# Reshaping a nanobody against 6-carboxy-5,6,7,8-tetrahydropterin synthase

The starting design is a 118-residue nanobody that sits across loops and helices of 6-carboxy-5,6,7,8-tetrahydropterin synthase from the Terrabacteria group. Every structure and binding outcome here is computed, not measured.

Target sequence: MRTSVTKCFEFEAAHRLPWHSGKCSRAHGHSYRLEVTVDGRVGDQGVVIDFADLGAVVRRDVIERLDHRDLNELMPNPTAELIAQDIWERLDGAGLQVARLRLWETSDASVELTR

Starting nanobody: EVQLVESGGGLVQPGGSLTLSCAASGFTSSIYGMAWYRQAPGKKRELVAGVILDDIALYMDSVKGRFTISRDNAKNSVYLQMNSLRAEDTAVYYCAAATERRPYYAYWGQGTLVTVSS

This is the structural model for those sequences.
Amino acid sequence: MRTSVTKCFEFEAAHRLPWHSGKCSRAHGHSYRLEVTVDGRVGDQGVVIDFADLGAVVRRDVIERLDHRDLNELMPNPTAELIAQDIWERLDGAGLQVARLRLWETSDASVELTR
Amino acid sequence: EVQLVESGGGLVQPGGSLTLSCAASGFTSSIYGMAWYRQAPGKKRELVAGVILDDIALYMDSVKGRFTISRDNAKNSVYLQMNSLRAEDTAVYYCAAATERRPYYAYWGQGTLVTVSS
Repeated sequence: MRTSVTKCFEFEAAHRLPWHSGKCSRAHGHSYRLEVTVDGRVGDQGVVIDFADLGAVVRRDVIERLDHRDLNELMPNPTAELIAQDIWERLDGAGLQVARLRLWETSDASVELTR
Repeated sequence: EVQLVESGGGLVQPGGSLTLSCAASGFTSSIYGMAWYRQAPGKKRELVAGVILDDIALYMDSVKGRFTISRDNAKNSVYLQMNSLRAEDTAVYYCAAATERRPYYAYWGQGTLVTVSS
């Protein structure tokens, strides 16, 4: 049996999409919600991963980088899809075995990446 | 080996002009965007201008109207035309690139110094 555990995070960031013909070509902000899912077998201590450890990695490597930032300072085209890809690659590089990642740009719009 | 090599820096008087160049080589994935950053002594590195595709550009407010970024896709090069230079433009200028596989500024040059002084 595989078990999935998910922890949620929030960050505020500004971006613009310079190729866009509408309002998105101007700087604007979002309250992003990030869901990070790790799956695996429940280990000897009864956990897939300690939620505090998962939280510490994501805050250090993702939230501290993105929160209260203009995302165009970090990437040329900060769409929700490409922001999510950036997050995935950073968590993977930190050794976190991400199974699923969902990034909400608004309350009703999200991007989901799966392995 | 991936390389970004800046050139064109130097000493210039206020009100003067310089053109910075950055040549990219060794990339196996398409370069999605290129940018110029600068870092003045004692300050954080900051975005100056960026370009995606051939000609879709953005600029920080302090350089808008004075600086122009352009890209030559055939040479995998990016240029920064700097006009009406001011003392506060003195910094080391860095070229950066993002690719389709790495859509953040993952690749950086060594920098070229621009000094604006009387």

Numbering is sequential along each chain and follows no antibody scheme. In CDR1, Y32 rests on target P76 and N77 and hydrogen bonds to the latter. In CDR2, I52 meets target P76, I56 covers target P18 and W19, and L58 touches target N72. Framework residues Y37 and L47 hold target E73, while CDR3 lies along target L74 to P76 and the helix bearing L82, Q85 and D86.

Each mutant is built from the incumbent, the best design so far, and all replacements are in the binder.

## 1. Positions 58, 104 and 105

The replacements are L to V at position 58, Y to V at 104 and Y to F at 105. The prediction places this mutant below the starting design, which remains the incumbent.

Originally, L58 contacts target N72, Y104 contacts target D86, and Y105 lies against target L74, M75 and P76. The mutant has no reliable pose, so the loss cannot be traced to any one contact.

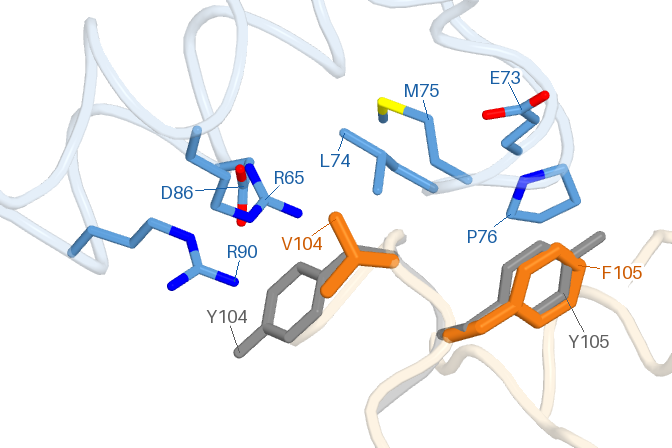
Y to F at 105 and Y to V at 104 near target L74, M75, P76 and D86, with old side chains gray, new ones orange and target residues blue. Only one of the repeated predictions is pictured each time, with dashes for its possible hydrogen bonds; the text counts only contacts that most of the models share.

## 2. Positions 32, 58 and 104

With Y to D at position 32, L to Y at 58 and Y to V at 104, the modelled interaction is reinforced. All three carry forward.

D32 gives up the tyrosine's contacts with target P76 and N77, and binder L47 leaves target E73. Position 58 shifts from target N72 to P18, which binder I52 now also reaches. V104 keeps target D86 and adds M75. Aromatic rings pack well on proline, so Y58 may contribute, though its effect is not isolated.

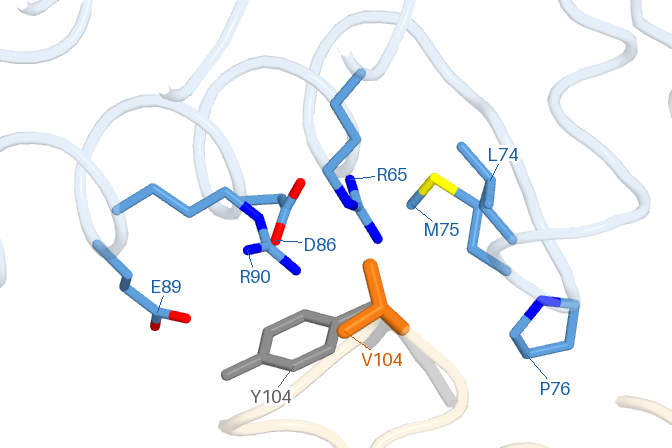
Y to V at 104, with target M75, D86 and their neighbours.

## 3. Positions 56, 99 and 101

With I to N at position 56, T to E at 99 and R to G at 101 installed, the nanobody is expected to be a superior binder. It becomes the incumbent.

N56 retains the packing on target P18 and W19, and position 99 makes no lasting contact either way. G101 loses a backbone hydrogen bond to target Q85, and V104 loosens its hold. However, binder R102 gains a salt bridge to target E89, while binder L47 and Y58 pick up target E73 and N72, respectively. Glycine's flexibility may help the neighbouring arginine reach its partner.

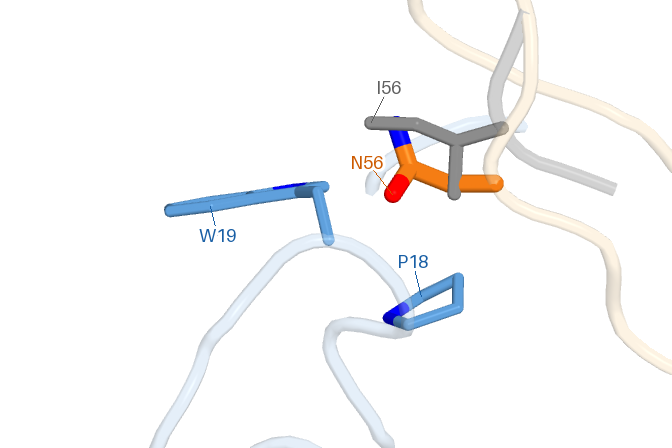
I to N at 56 beside target P18 and W19.

## 4. Positions 53, 104 and 105

This mutant combines L to I at position 53, V to W at 104 and Y to L at 105. Predicted target engagement is greatly reduced relative to the incumbent.

Beforehand, L53 contacts target W19, Y105 contacts target P76, and V104 only grazes the surface. No dependable pose emerges afterwards. Added bulk at 104 and the lost ring at 105 are both possible causes.

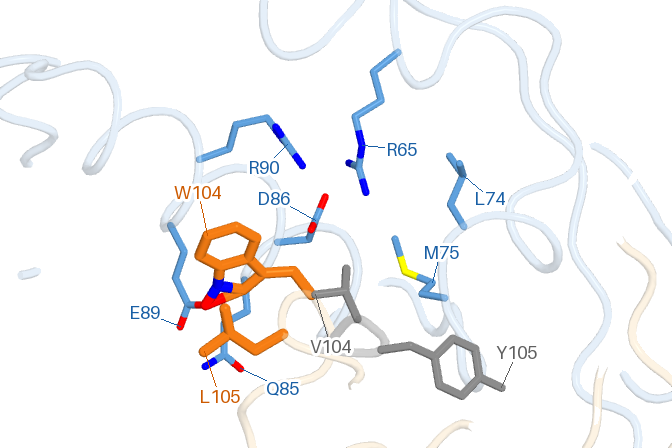
V to W at 104 and Y to L at 105 near target L74, M75 and D86.

## 5. Positions 53, 58 and 101

Together, L to G at position 53, Y to I at 58 and G to R at 101 are predicted to be detrimental to binding.

G53 loses target W19, while I58 keeps target P18 and N72 and adds R16. R101 restores the backbone bond to target Q85, and binder Y105 bonds to the backbone of target L74. Yet binder R102 loses its salt bridge and P103 leaves target D86, which may outweigh these gains.

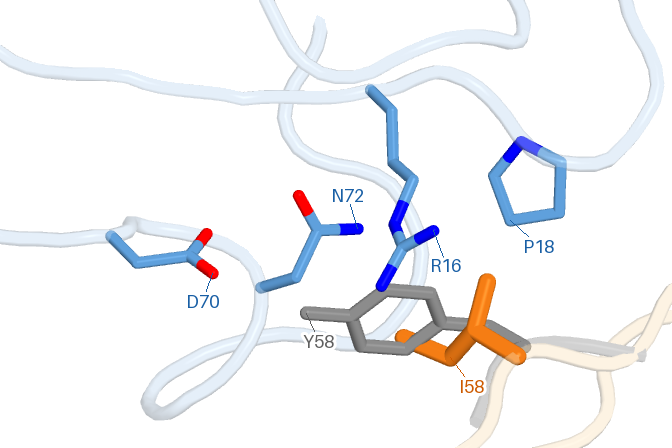
Y to I at 58 among target R16, P18, D70 and N72.

## 6. Positions 56, 58, 99 and 101

The replacements are N to I at position 56, Y to F at 58, E to D at 99 and G to L at 101. Against the incumbent, this mutant loses heavily on predicted affinity.

I56 still covers target P18 and W19, D99 stays out of steady contact, and L101 only brushes the helix. F58 keeps target P18 but loses N72, and binder L47 and I52 release target E73 and N77. The tyrosine hydroxyl may help seat this side of the interface.

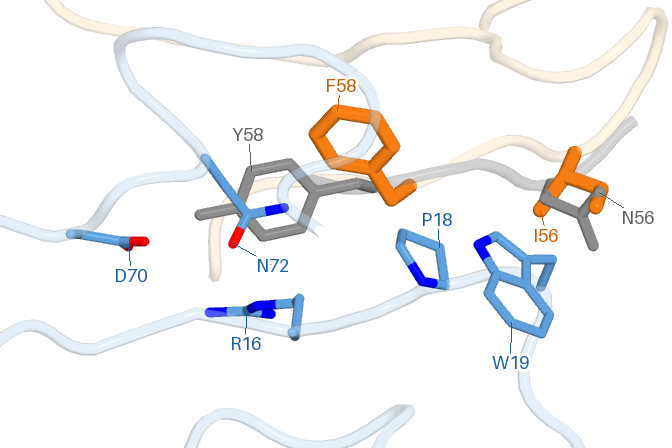
Y to F at 58 and N to I at 56 near target P18, W19 and N72.

## 7. Positions 56, 104 and 105

Next come N to T at position 56, V to L at 104 and Y to L at 105. The prediction puts this mutant far below the incumbent.

The incumbent's N56 sits on target P18 and W19, and its Y105 on target P76. Leucine may be a poor substitute for a flat ring against proline, but the mutant's placement is too uncertain to confirm this.

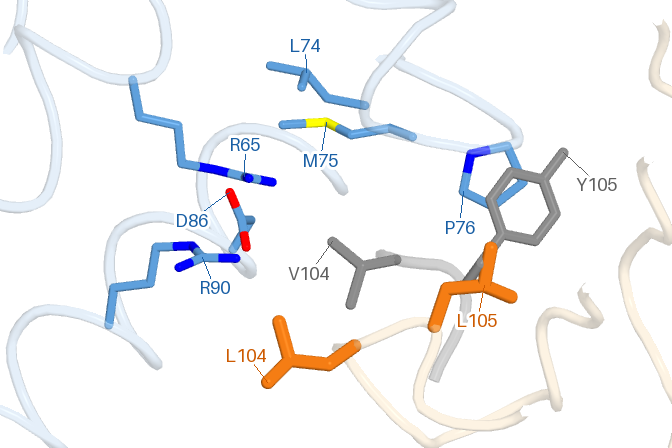
V to L at 104 and Y to L at 105, laid onto the earlier pose near target M75, P76 and D86.

## 8. Positions 53, 56 and 103

With L to K at position 53, N to F at 56 and P to K at 103, the modelled interaction is severely undermined.

L53 and N56 ordinarily meet target W19, and P103 fits against target L82, Q85 and D86. No convincing pose remains. Flexible, charged lysines may be ill suited to places held by nonpolar side chains.

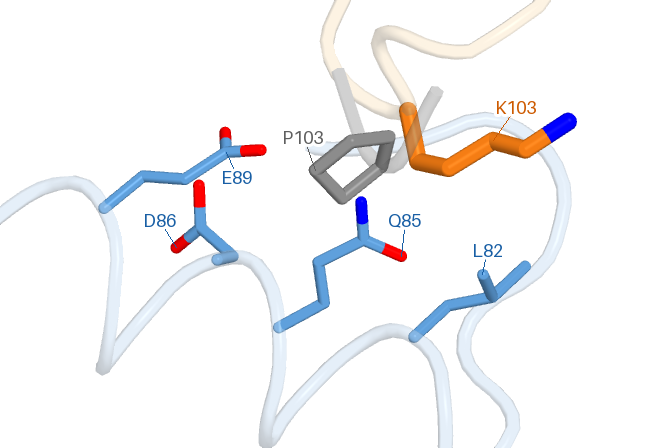
P to K at 103 beside target L82, Q85, D86 and E89.

## 9. Positions 33, 53, 55 and 57

Carrying G to T at position 33, L to G at 53, D to N at 55 and A to P at 57, the nanobody is expected to bind better. This is the new incumbent.

T33 reaches target P76, where glycine made no steady contact, as binder I52 leaves that proline. G53 gives up target W19, while positions 55 and 57 still make little or no contact. Nearby, binder Y59 gains a backbone hydrogen bond to target R16, and binder L47 and M60 gain target N72 and E73, respectively. Proline may stiffen CDR2 in a helpful shape. G53 also appears in mutant 5, so it does not ensure improvement.

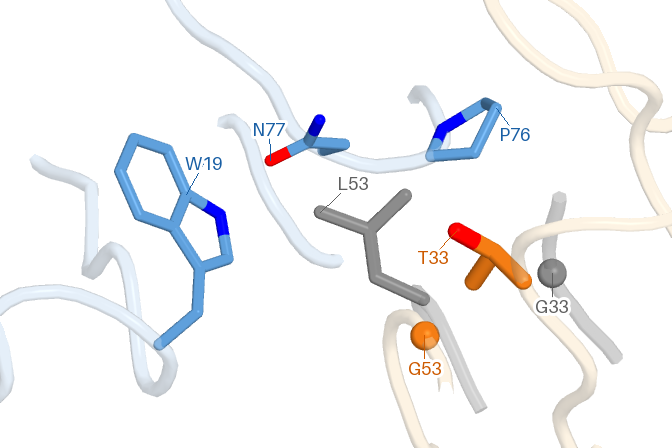
G to T at 33 and L to G at 53 near target W19, P76 and N77.

## 10. Positions 52, 58 and 103

The mutant has I to V at position 52, Y to H at 58 and P to G at 103. Computed engagement falls sharply from the incumbent's.

I52 ordinarily contacts target P18, W19 and N77, Y58 spans target R16, P18 and N72, and P103 meets the helix. Each replacement is smaller and may leave a gap, though no trustworthy pose shows it.

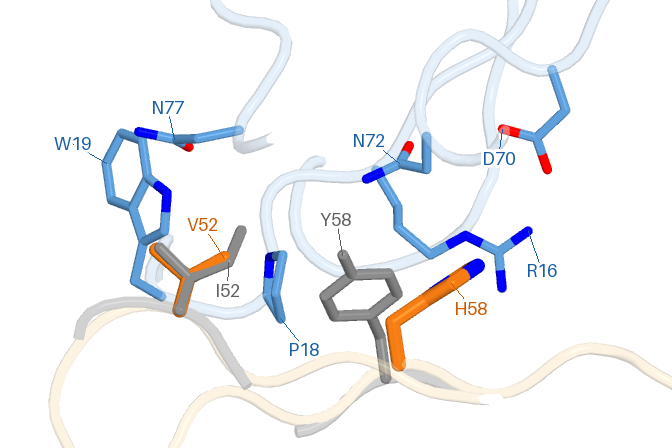
Y to H at 58 and I to V at 52, laid onto the earlier pose near target R16, P18, W19 and N72.

## 11. Positions 33, 56 and 101

Combining T to G at position 33, N to I at 56 and G to R at 101 is predicted to be strongly detrimental.

G33 only skims target P76, I56 keeps target W19 but loses P18, and R101 merely grazes the helix. Binder L47, I52 and Y58 also shed contacts. CDR3 gains some, including the backbone bond to target L74, but these apparently do not compensate.

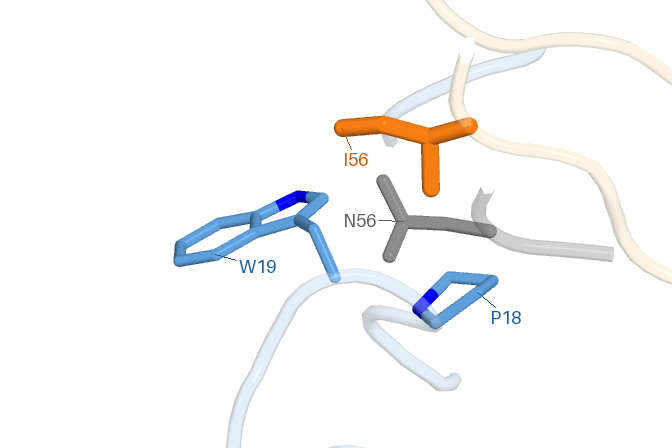
N to I at 56 beside target P18 and W19.

## 12. Positions 56, 58 and 105

Here the replacements are N to P at position 56, Y to W at 58 and Y to F at 105. The mutant loses to the incumbent on predicted affinity by a wide margin.

The original residues cover both target P18 and P76, and the mutant cannot be placed with confidence. Keeping rings at 58 and 105 is not enough in this combination, although proline at 56 could itself distort CDR2.

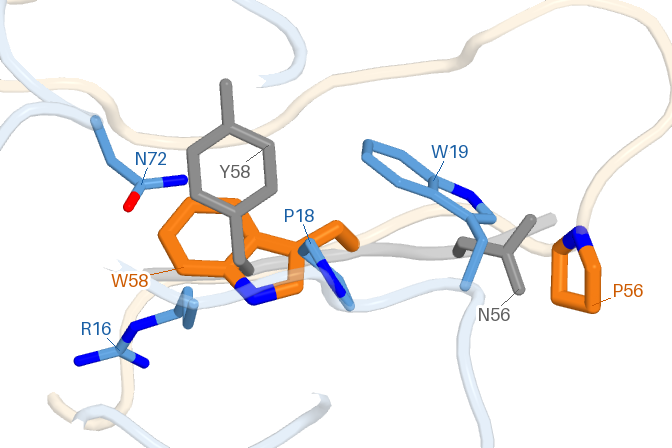
Y to W at 58 and N to P at 56 near target R16, P18, W19 and N72.

## 13. Positions 52, 102 and 103

This mutant carries I to Y at position 52, R to N at 102 and P to N at 103. The prediction ranks it far below the incumbent.

Neutral asparagine cannot reproduce the salt bridge from R102 to target E89, and it lacks the rigidity of P103. Tyrosine may also crowd the space by target P18 and W19. Without a reliable pose, these remain inferences.

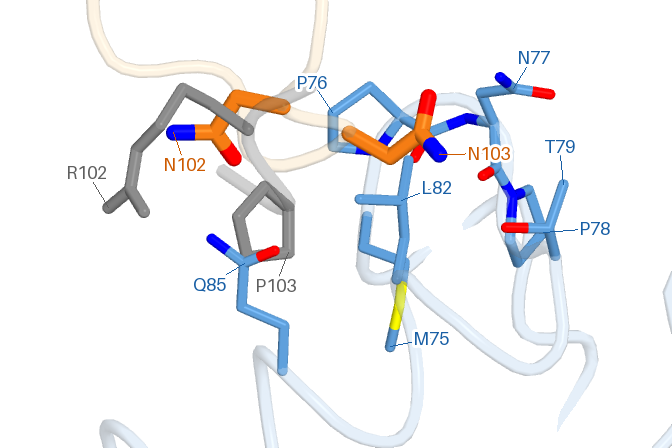
P to N at 103 and R to N at 102, laid onto the earlier pose near target P76, L82 and Q85.

## 14. Positions 52, 58, 101 and 102

With I to P at position 52, Y to I at 58, G to L at 101 and R to S at 102, the modelled interaction is much weaker.

The replacements alter both I52 and Y58 at target P18 and remove the charge paired with target E89. No settled pose emerges to separate these effects.

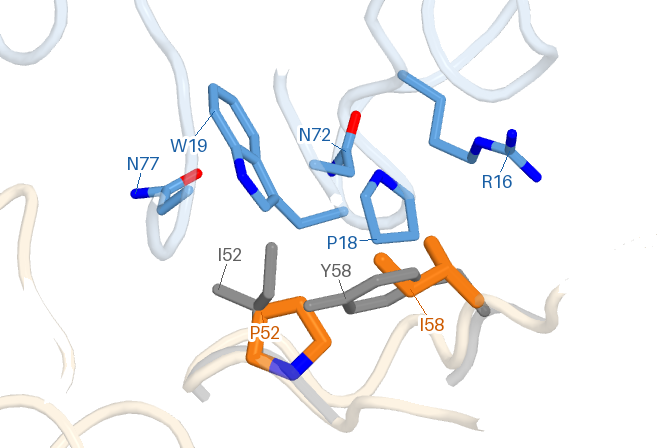
Y to I at 58 and I to P at 52, laid onto the earlier pose near target P18, W19 and N72.

## 15. Positions 33, 57 and 58

With T to G at position 33, P to I at 57 and Y to F at 58 installed, the nanobody is expected to be a far inferior binder.

It loses the side chain that meets target P76, the backbone constraint at 57 and the hydroxyl at 58. Any of these could matter, and its new contacts cannot be read reliably.

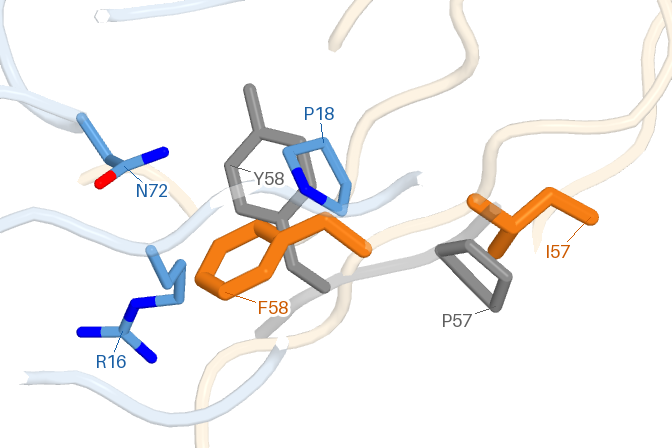
Y to F at 58 and P to I at 57 near target R16, P18 and N72.

## 16. Positions 33, 52, 56 and 57

The replacements are T to A at position 33, I to L at 52, N to I at 56 and P to T at 57. Predicted engagement is reduced, so the incumbent stays.

A33 and I56 preserve their predecessors' contacts, but L52 loses target P18 and T57 no longer brushes it. The contacts that binder L47, Y59 and M60 gain in mutant 9 disappear. They come and go with P57, which suggests a shaping role for proline without proving it.

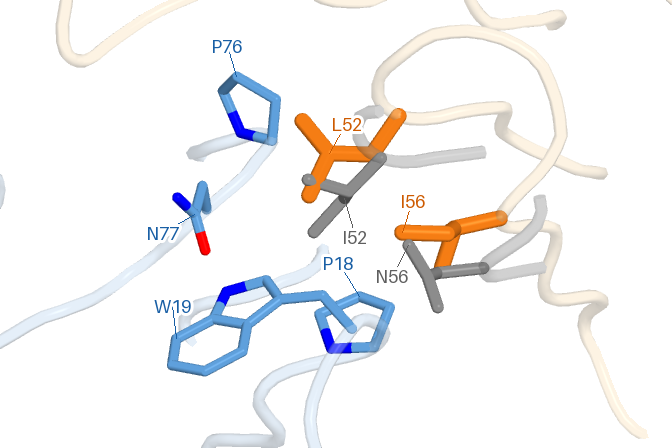
I to L at 52 and N to I at 56 near target P18, W19, P76 and N77.

## What this target wants from a binder

The overall best is mutant 9, which also carries the replacements of mutants 2 and 3. It is predicted to bind far better than the start, with moderate confidence in its interface.

Final nanobody: EVQLVESGGGLVQPGGSLTLSCAASGFTSSIDTMAWYRQAPGKKRELVAGVIGDNNPYYMDSVKGRFTISRDNAKNSVYLQMNSLRAEDTAVYYCAAAEEGRPVYAYWGQGTLVTVSS

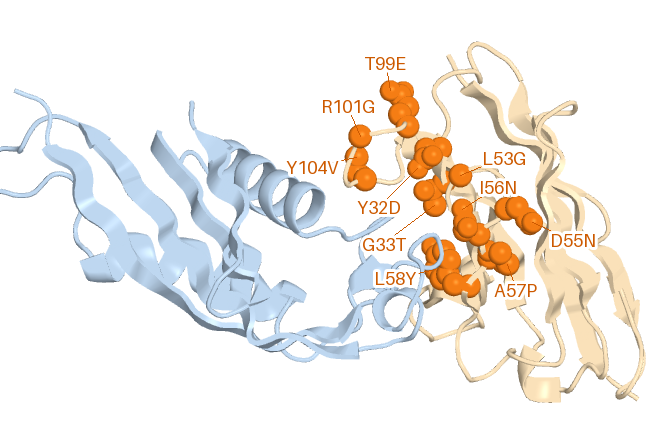
The whole final complex, with the target pale blue, the binder pale orange and side chains that differ from the start as orange spheres.

Around target R16, P18 and W19, the predictions favor branched, nonpolar I52, small, polar N56 and tyrosine at 58, with P57 possibly positioning the backbone of binder Y59. At target P76, they favor compact T33 and A98 alongside the ring of Y105. The binder's framework contributes too, with Y37 hydrogen bonding to the backbone of target E73 and nonpolar L47 and M60 packing against that residue. Along the target helix, they favor flexible G101, positive R102 opposite target E89, and rigid P103.

The predictions argue against replacing binder P103 or Y105, since every mutant that does so lacks a reliable pose. Mutants that give up I52, N56, Y58 or R102 also fall behind, even with similar side chains, and regaining the backbone bond to target L74 does not rescue a design. Because every mutant combines replacements, these preferences describe combinations more firmly than single residues.